Substitutions in a minibinder against a Bacteroidota pyrophosphokinase

The target was 2-amino-4-hydroxy-6-hydroxymethyldihydropteridine pyrophosphokinase from Bacteroidota.

Target sequence: MVLDTKKVYLLLGSNLGDRLQLIKDASKEIQNKIGHIFATSSIYETEAWGNTNQPGFLNIALGVETSLSAVDVLAVALQIEQLLGRVRLEKWGARLMDIDLILYGDQIIDIPDQLQVPHPQMQNRKFVLEPLNEIAGAIKHPVLNKSISALLSELNDHLTVAKI

Starting minibinder: MSEKERKRLEEFRRKARAVIREAGEVTEEVIERLKEIAESIVDKAPPQARMGARQDKYRAMGELVSQ

Predicted structure:
Amino acid sequence: MVLDTKKVYLLLGSNLGDRLQLIKDASKEIQNKIGHIFATSSIYETEAWGNTNQPGFLNIALGVETSLSAVDVLAVALQIEQLLGRVRLEKWGARLMDIDLILYGDQIIDIPDQLQVPHPQMQNRKFVLEPLNEIAGAIKHPVLNKSISALLSELNDHLTVAKI
Amino acid sequence: MSEKERKRLEEFRRKARAVIREAGEVTEEVIERLKEIAESIVDKAPPQARMGARQDKYRAMGELVSQ
Repeated sequence: MVLDTKKVYLLLGSNLGDRLQLIKDASKEIQNKIGHIFATSSIYETEAWGNTNQPGFLNIALGVETSLSAVDVLAVALQIEQLLGRVRLEKWGARLMDIDLILYGDQIIDIPDQLQVPHPQMQNRKFVLEPLNEIAGAIKHPVLNKSISALLSELNDHLTVAKI
Repeated sequence: MSEKERKRLEEFRRKARAVIREAGEVTEEVIERLKEIAESIVDKAPPQARMGARQDKYRAMGELVSQ
């Protein structure tokens, strides 16, 4: 095993179909195709909006040790999303699983319209920061120079995001 | 929120309001149509621009249907 791996953080999200099974299946694919999962957050549910009787989103953060480049992590994540979306029965083709690259070590990567790491909106989204804080709260955002826990404490987002 | 993502969110809101107005009431069929619109807009974005974009549109959909 070569010692040139990076610790990266992914966020998984699902709101359609069997959300828990999709998260489980995606985690297996990530372990097989991206790298060893060294940390797994609790599963968090974001409140559903309106009186629509619609399920909310489930999110989980994963810490993954990988030898892939950030571009390759994104490419494989997209392949996994496509794979899992094929079980969907549907006309409008909505994806069943989101897999987002949040952090790639302490690197700052900016490839316009392809890849931005750290993810440019992570600091504004409670559904990102809650699960990430659980497994990586002490990690500093390399651009904002604040810990994940500090970013979460400063966040003014009233959406309910809770462990299940 | 980036300028491009703000514009995509406004596109969703505009289209969603039009569907609700044309239907006259919020039915399950309307909700399914709003989901289709949301997913169509998300799929046009570059891969990295999609993080949370789905959750943002579903949040906006809930606000609109609760009015």

All structures and binding effects here were computed, and would need experiments to confirm them.

Trial 1. K35E+E63I was predicted to impair binding severely compared with the starting design, which served as the template (the best design so far). Binder Lys35, in helix 2, had hydrogen-bonded to target Gln54 and lain against target Trp92, while Glu63, in helix 3, had rested on target Trp49. The variant could not be placed reliably. A shorter, oppositely charged side chain at 35 may have disrupted those contacts, but either substitution could have been responsible.

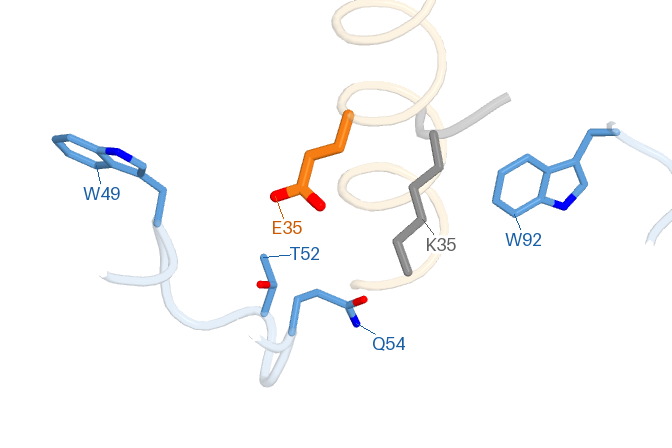
K35E overlaid on the template's pose, with the old side chain gray, the new one orange, and target Trp49, Thr52, Gln54 and Trp92 blue. Here and below, any dashes link polar atoms that lie close in one sampled model; the discussion ignores those that don't recur across predictions.

Trial 2. With K35L+E39A, the design was expected to be a weaker binder. Binder Lys35 and Glu39, a turn apart in helix 2, had both touched target Trp92, and Glu39 had also reached target Ala94. No dependable pose emerged, but leucine cannot replace lysine's hydrogen bond, and alanine offers little surface to an indole ring.

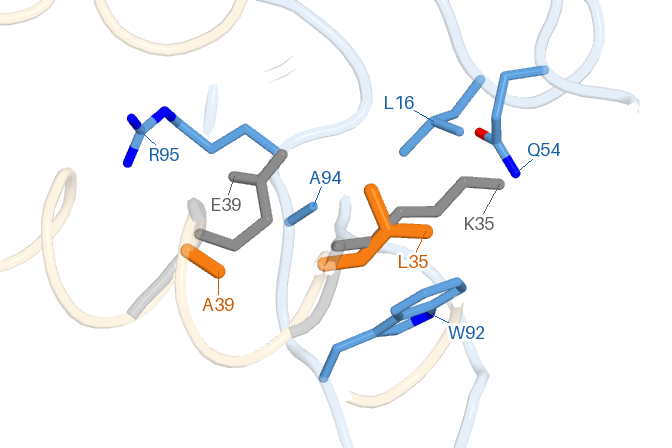
K35L+E39A near target Gln54, Trp92 and Ala94.

Trial 3. A53L+R54E made the design far less likely to bind, by the model. In helix 3, binder Ala53 had no regular partner, whereas Arg54 had formed a salt bridge with target Asp98, lain against target Phe57, and hydrogen-bonded to target Asn15 and the Arg95 backbone. The new pose was uncertain, although a glutamate facing Asp98 would plausibly turn attraction into repulsion.

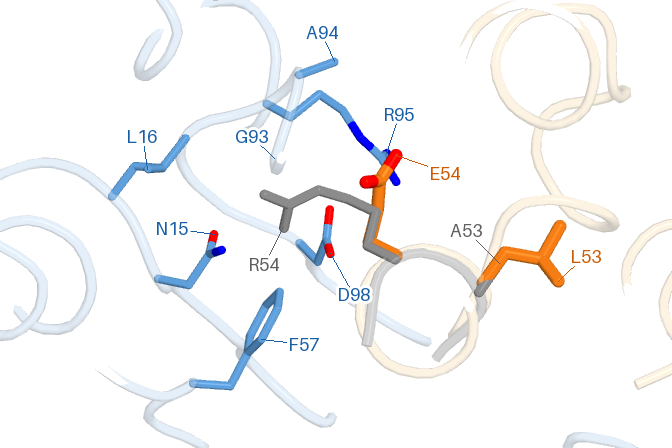
A53L+R54E with target Asn15, Phe57, Arg95 and Asp98.

Trial 4. R50K+M61L, both in helix 3, was predicted to improve binding, and this variant became the template. Binder Leu61 settled against target Trp49, where methionine had made no lasting contact. Lys50 stayed near the like charge of target Arg95 but now also packed against it. Binder Met51 exchanged target Ile102 and His119 for Leu11 and Leu12. Leucine's nonpolar surface suits a tryptophan ring, though the gain could not be assigned to either substitution alone.

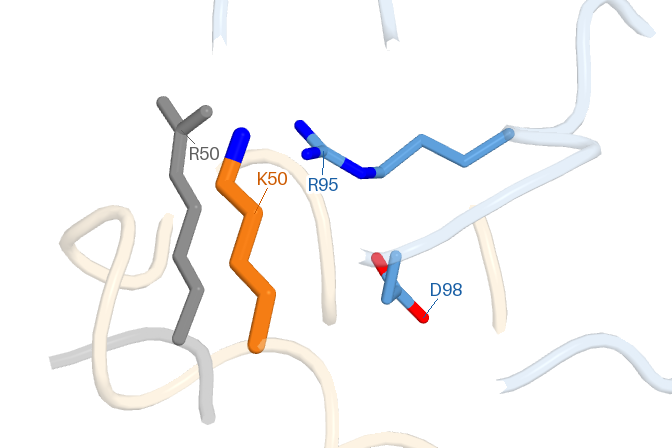
R50K beside target Arg95 and Asp98.

Trial 5. P47Y+R54K was predicted to destabilize the complex greatly. Binder Pro47, at the start of helix 3, had sat on target Leu78, while tyrosine only grazed target Asp113 and Gln114. Lys54 kept contact with target Phe57 and hydrogen-bonded to target Asn15 and the Arg95 backbone, but lacked the Asp98 salt bridge. Binder Gln48 also lost its hydrogen bonds to target Gln116 and His119. Keeping a positive charge at 54 was not enough to preserve the interface in this pair.

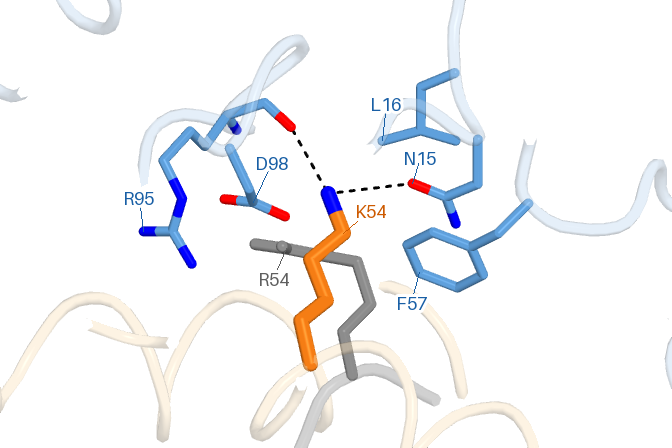
R54K among target Asn15, Phe57, Arg95 and Asp98.

Trial 6. The R54W+V65T variant was expected to be a much weaker binder. Binder Val65, near the end of helix 3, had only brushed target Thr52, so the loss of Arg54 seemed the likelier cause. Tryptophan is bulky and cannot form a salt bridge with target Asp98, but there was no trustworthy pose to test that explanation.

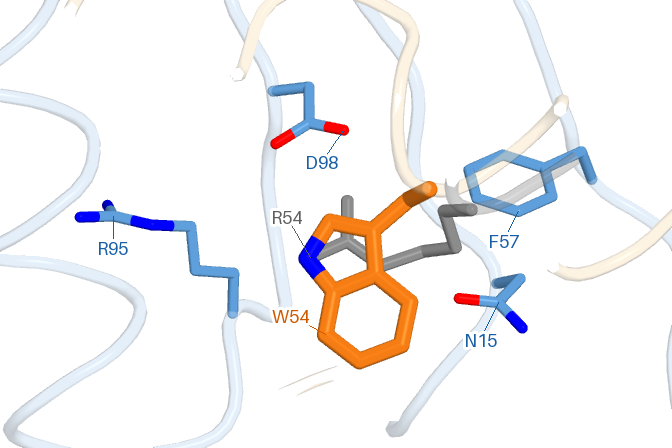
R54W with target Phe57, Arg95 and Asp98.

Trial 7. K35L+L61S was predicted to be very harmful. In the template, binder Lys35 and Leu61 both touched target Trp49, and Lys35 also engaged target Trp92 and Gln54. The variant's placement was unresolved. Small, polar serine probably covered the tryptophan poorly, while leucine at 35 had no side-chain donor for Gln54.

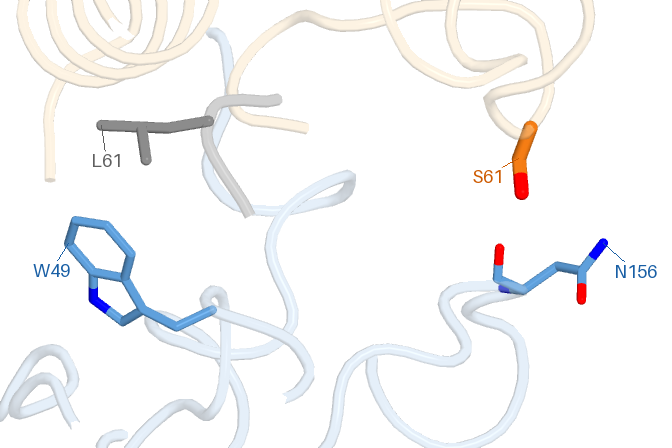
L61S superimposed on the template's pose, near target Trp49 and Asn156.

Trial 8. By the model, E5I+E39K was far less likely to bind. Binder Glu5, in helix 1, had made only marginal contact with target Arg125, while Glu39 had lain against target Trp92 and Ala94. No reliable complex emerged. Removing two acids and adding a base may have been unfavorable near target Arg95 and Arg125.

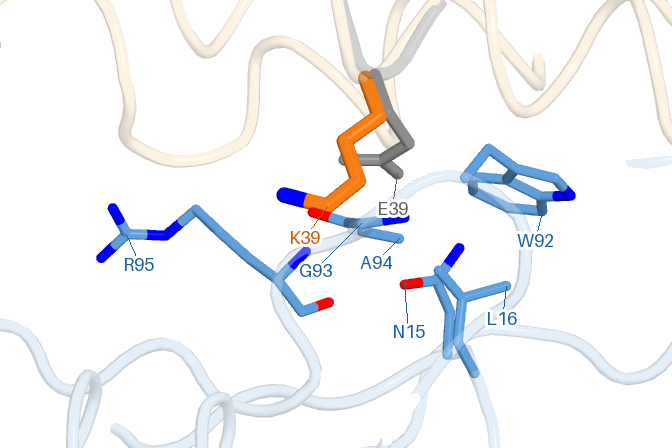
E39K laid onto the template's pose, with target Trp92, Ala94 and Arg95.

Trial 9. E32R+Y58L was predicted to impair binding sharply. Binder Glu32, in helix 2, had scarcely reached target Trp92, but Tyr58, in helix 3, had contacted target Trp49 and Phe57. Leucine keeps hydrophobicity without the flat ring that fits well among aromatic neighbors. That loss or the charge reversal could have mattered, and the pose was too uncertain to tell.

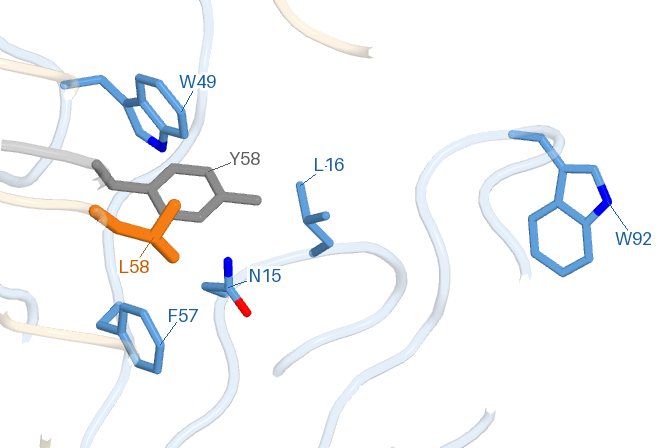
Y58L near target Trp49, Phe57 and Trp92.

Trial 10. Combining E39L+M51I was predicted to destabilize the complex severely. Binder Met51, in helix 3, had reached into a pocket lined by target Leu11, Leu12, Gly13, Asp98, Asp100 and Phe127. Isoleucine is shorter and branches close to the backbone, so it may not have followed methionine's flexible path. With no dependable pose, and Glu39 replaced beside target Trp92 as well, this remained an inference.

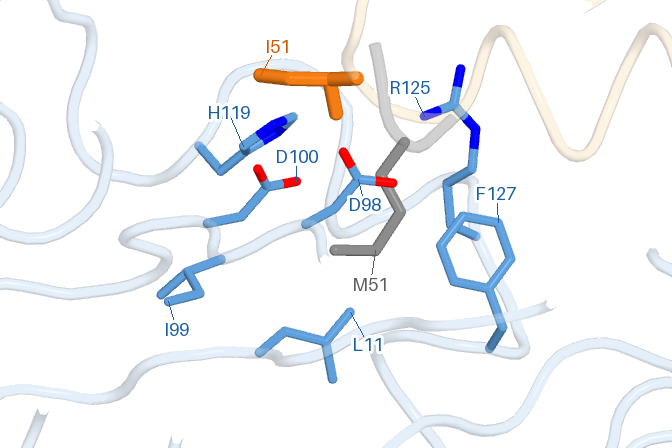
M51I overlaid on the template's pose, among target Leu11, Asp98, Asp100 and Phe127.

Trial 11. Q48V+Y58H was expected to give a much weaker binder. Binder Gln48, early in helix 3, had lain along target Leu115, Gln116 and His119, hydrogen-bonding to the Gln116 backbone and, through its own backbone, to His119. The model could not settle on a pose. Valine lacks glutamine's reach and amide, and histidine at 58 would offer target Trp49 and Phe57 a smaller, more polar ring.

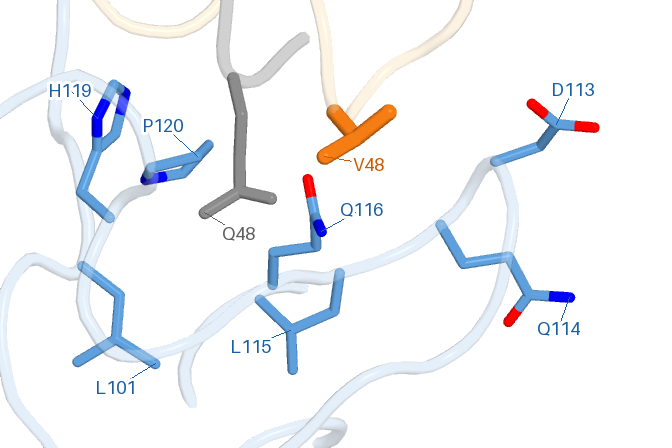
Q48V beside target Leu115, Gln116 and His119.

Trial 12. Q48T+L61M was predicted to be harmful. The binder shifted, and its Thr48 rested against target Asp113, Gln114 and Leu115 without glutamine's hydrogen bonds. Met61 did not hold the contact with target Trp49, and binder Met51 moved from target Leu11, Leu12 and Gly13 toward Ile102 and His119. Threonine, although polar, was perhaps too short to anchor this end of the helix.

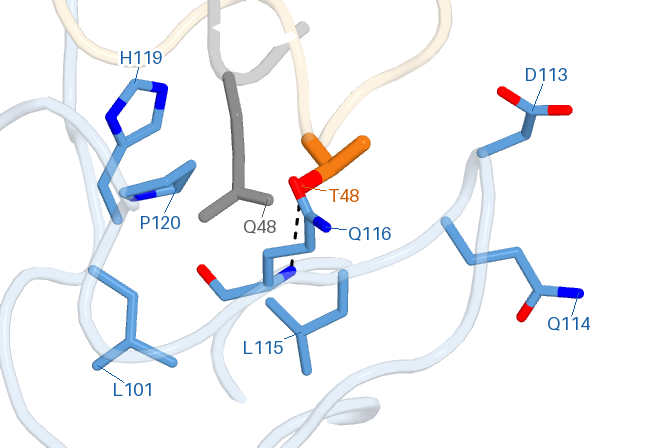
Q48T with target Asp113, Gln114, Leu115 and Gln116.

Trial 13. Q48P+Y58W left the design far less likely to bind, by the model. Proline at binder position 48 removed the amide that could bond to target Gln116, and tryptophan at 58 may have crowded target Trp49 and Phe57. Without a credible pose, neither effect could be checked.

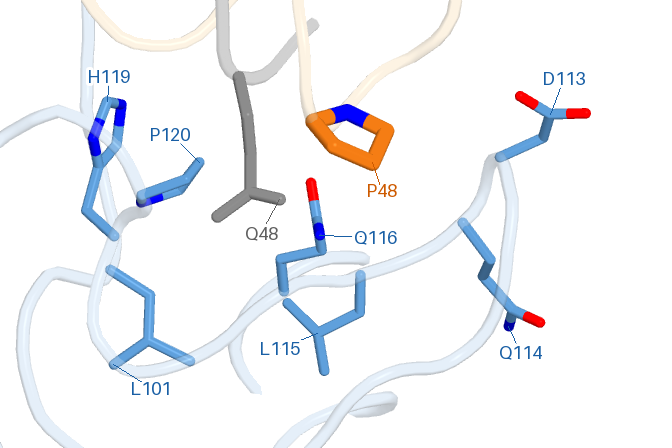
Q48P near target Leu101, Gln116 and His119.

Trial 14. R54Q+Q55M was predicted to impair binding heavily. Neutral glutamine could not replace binder Arg54's salt bridge to target Asp98. Next to it, binder Gln55 had fitted against target Phe57 and Phe127. Methionine might suit those rings, but the variant had no reliable placement and any separate effect at 55 was hidden.

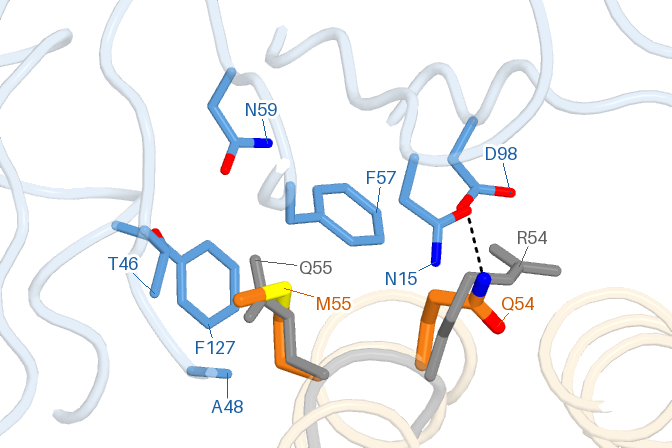
R54Q+Q55M with target Phe57, Asn59, Asp98 and Phe127.

Trial 15. The pair Q55M+Y58T was predicted to be very harmful. Binder Arg54 was intact this time, but Gln55 and Tyr58, its neighbors around target Phe57, were both replaced. The resulting pose was doubtful. Threonine was probably too small to stand in for tyrosine, and losing the amide at 55 may have added to the cost.

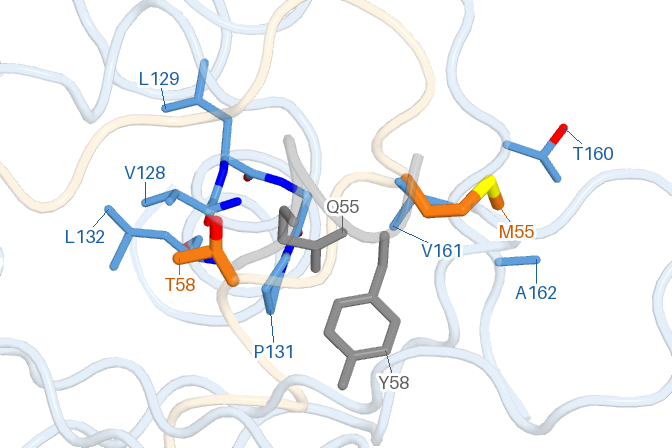
Q55M+Y58T laid onto the template's pose, with target Val128 through Leu132 and Thr160 through Ala162.

Trial 16. With Q48M+L61M, the design was expected to be a far weaker binder. Binder Met48 touched target Asp113 and Gln114 but made none of glutamine's hydrogen bonds, and Met61 lost target Trp49. Binder Met51 again left target Leu11, Leu12 and Gly13, and a new salt bridge from binder Asp43 to target Arg95 did not compensate. This suggested that length alone was insufficient at 48, although position 61 changed too.

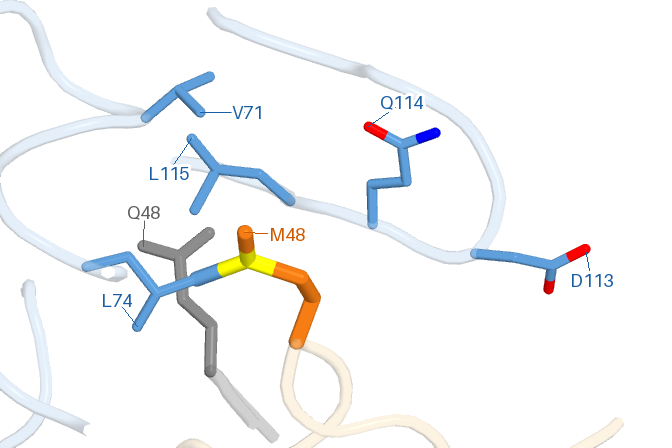
Q48M near target Leu74, Asp113 and Gln114, with the old binder laid onto the new pose.

Trial 17. K50R+K57F was predicted to improve binding greatly, and this variant became the template. The restored binder Arg50 lightly touched target Leu78 and Asp98 and no longer sat close to target Arg95. Binder position 57, in helix 3, had no persistent target contact as either lysine or phenylalanine. Elsewhere, binder Glu32 and Glu36 gained salt bridges to target Lys91, and Glu5 met target Gln121, while Gln48 and Met51 lost some packing. Phenylalanine may have adjusted how the binder's helices sat together, but the local contacts did not explain so large a gain.

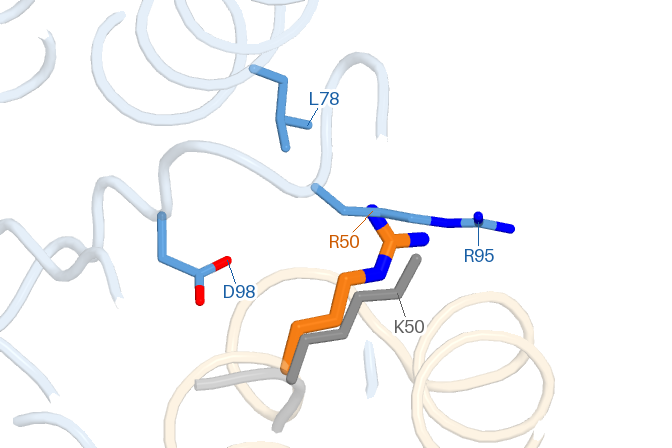
K50R with target Leu78, Arg95 and Asp98.

Trial 18. K35D+R50H was predicted to destabilize the complex. Binder Asp35 hardly reached target Gln54, giving up lysine's hydrogen bond there and its contact with target Trp92, while His50 only skimmed target Asp98. The salt bridges from binder Glu32 and Glu36 to target Lys91 also disappeared. Short, acidic aspartate plausibly loosened helix 2's hold, though histidine's share was unknown.

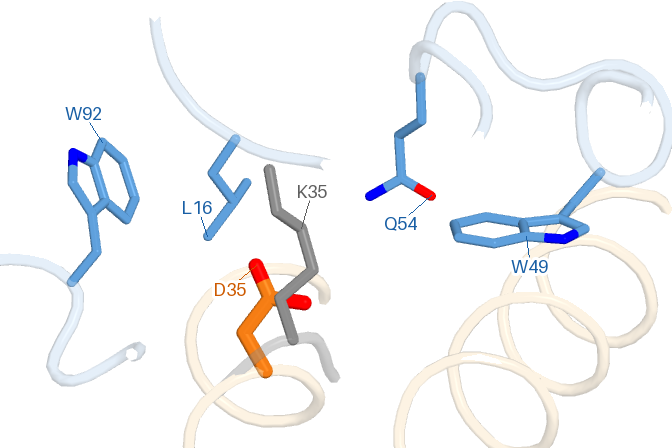
K35D beside target Trp49, Gln54 and Trp92.

The best design came from trial 17 and was expected to be a much stronger binder than the start. Because position 50 had returned to arginine, it carried only K57F+M61L.

Final minibinder: MSEKERKRLEEFRRKARAVIREAGEVTEEVIERLKEIAESIVDKAPPQARMGARQDFYRALGELVSQ

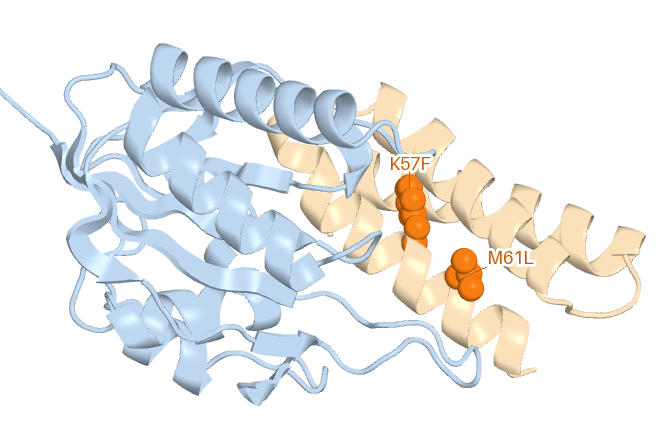
The whole final complex, with the target pale blue, the binder pale orange, and the K57F and M61L side chains as orange spheres.

The predictions favored a binder anchored through helix 3. That meant an amide at binder Gln48 to hydrogen-bond with the backbone of target Leu101 and Gln116, a flexible hydrophobic Met51 against target Leu11, Leu12 and Phe127, and Arg54 paired with target Asp98. Binder Gln55 and aromatic Tyr58 flanked target Phe57, with Gln55 also bonding to target Asn59. Hydrophobic Phe57 and Leu61 on the binder were favored together, although neither held a steady target contact in the final model. On helix 2, the preferred pattern was a long, basic Lys35 reaching target Gln54 and Trp92, with acidic Glu32, Glu36, Glu39 and Asp43 facing target Lys91, Trp92 and Arg95.

The predictions argued against replacing binder Arg54, even with lysine, removing the amide at 48 or 55, branching at 51, exchanging Tyr58, shortening Lys35, or stripping acids from helix 2. Since every trial paired two substitutions, these preferences were best supported at positions 35, 39, 48, 54 and 58, where several different replacements all accompanied weaker predicted binding.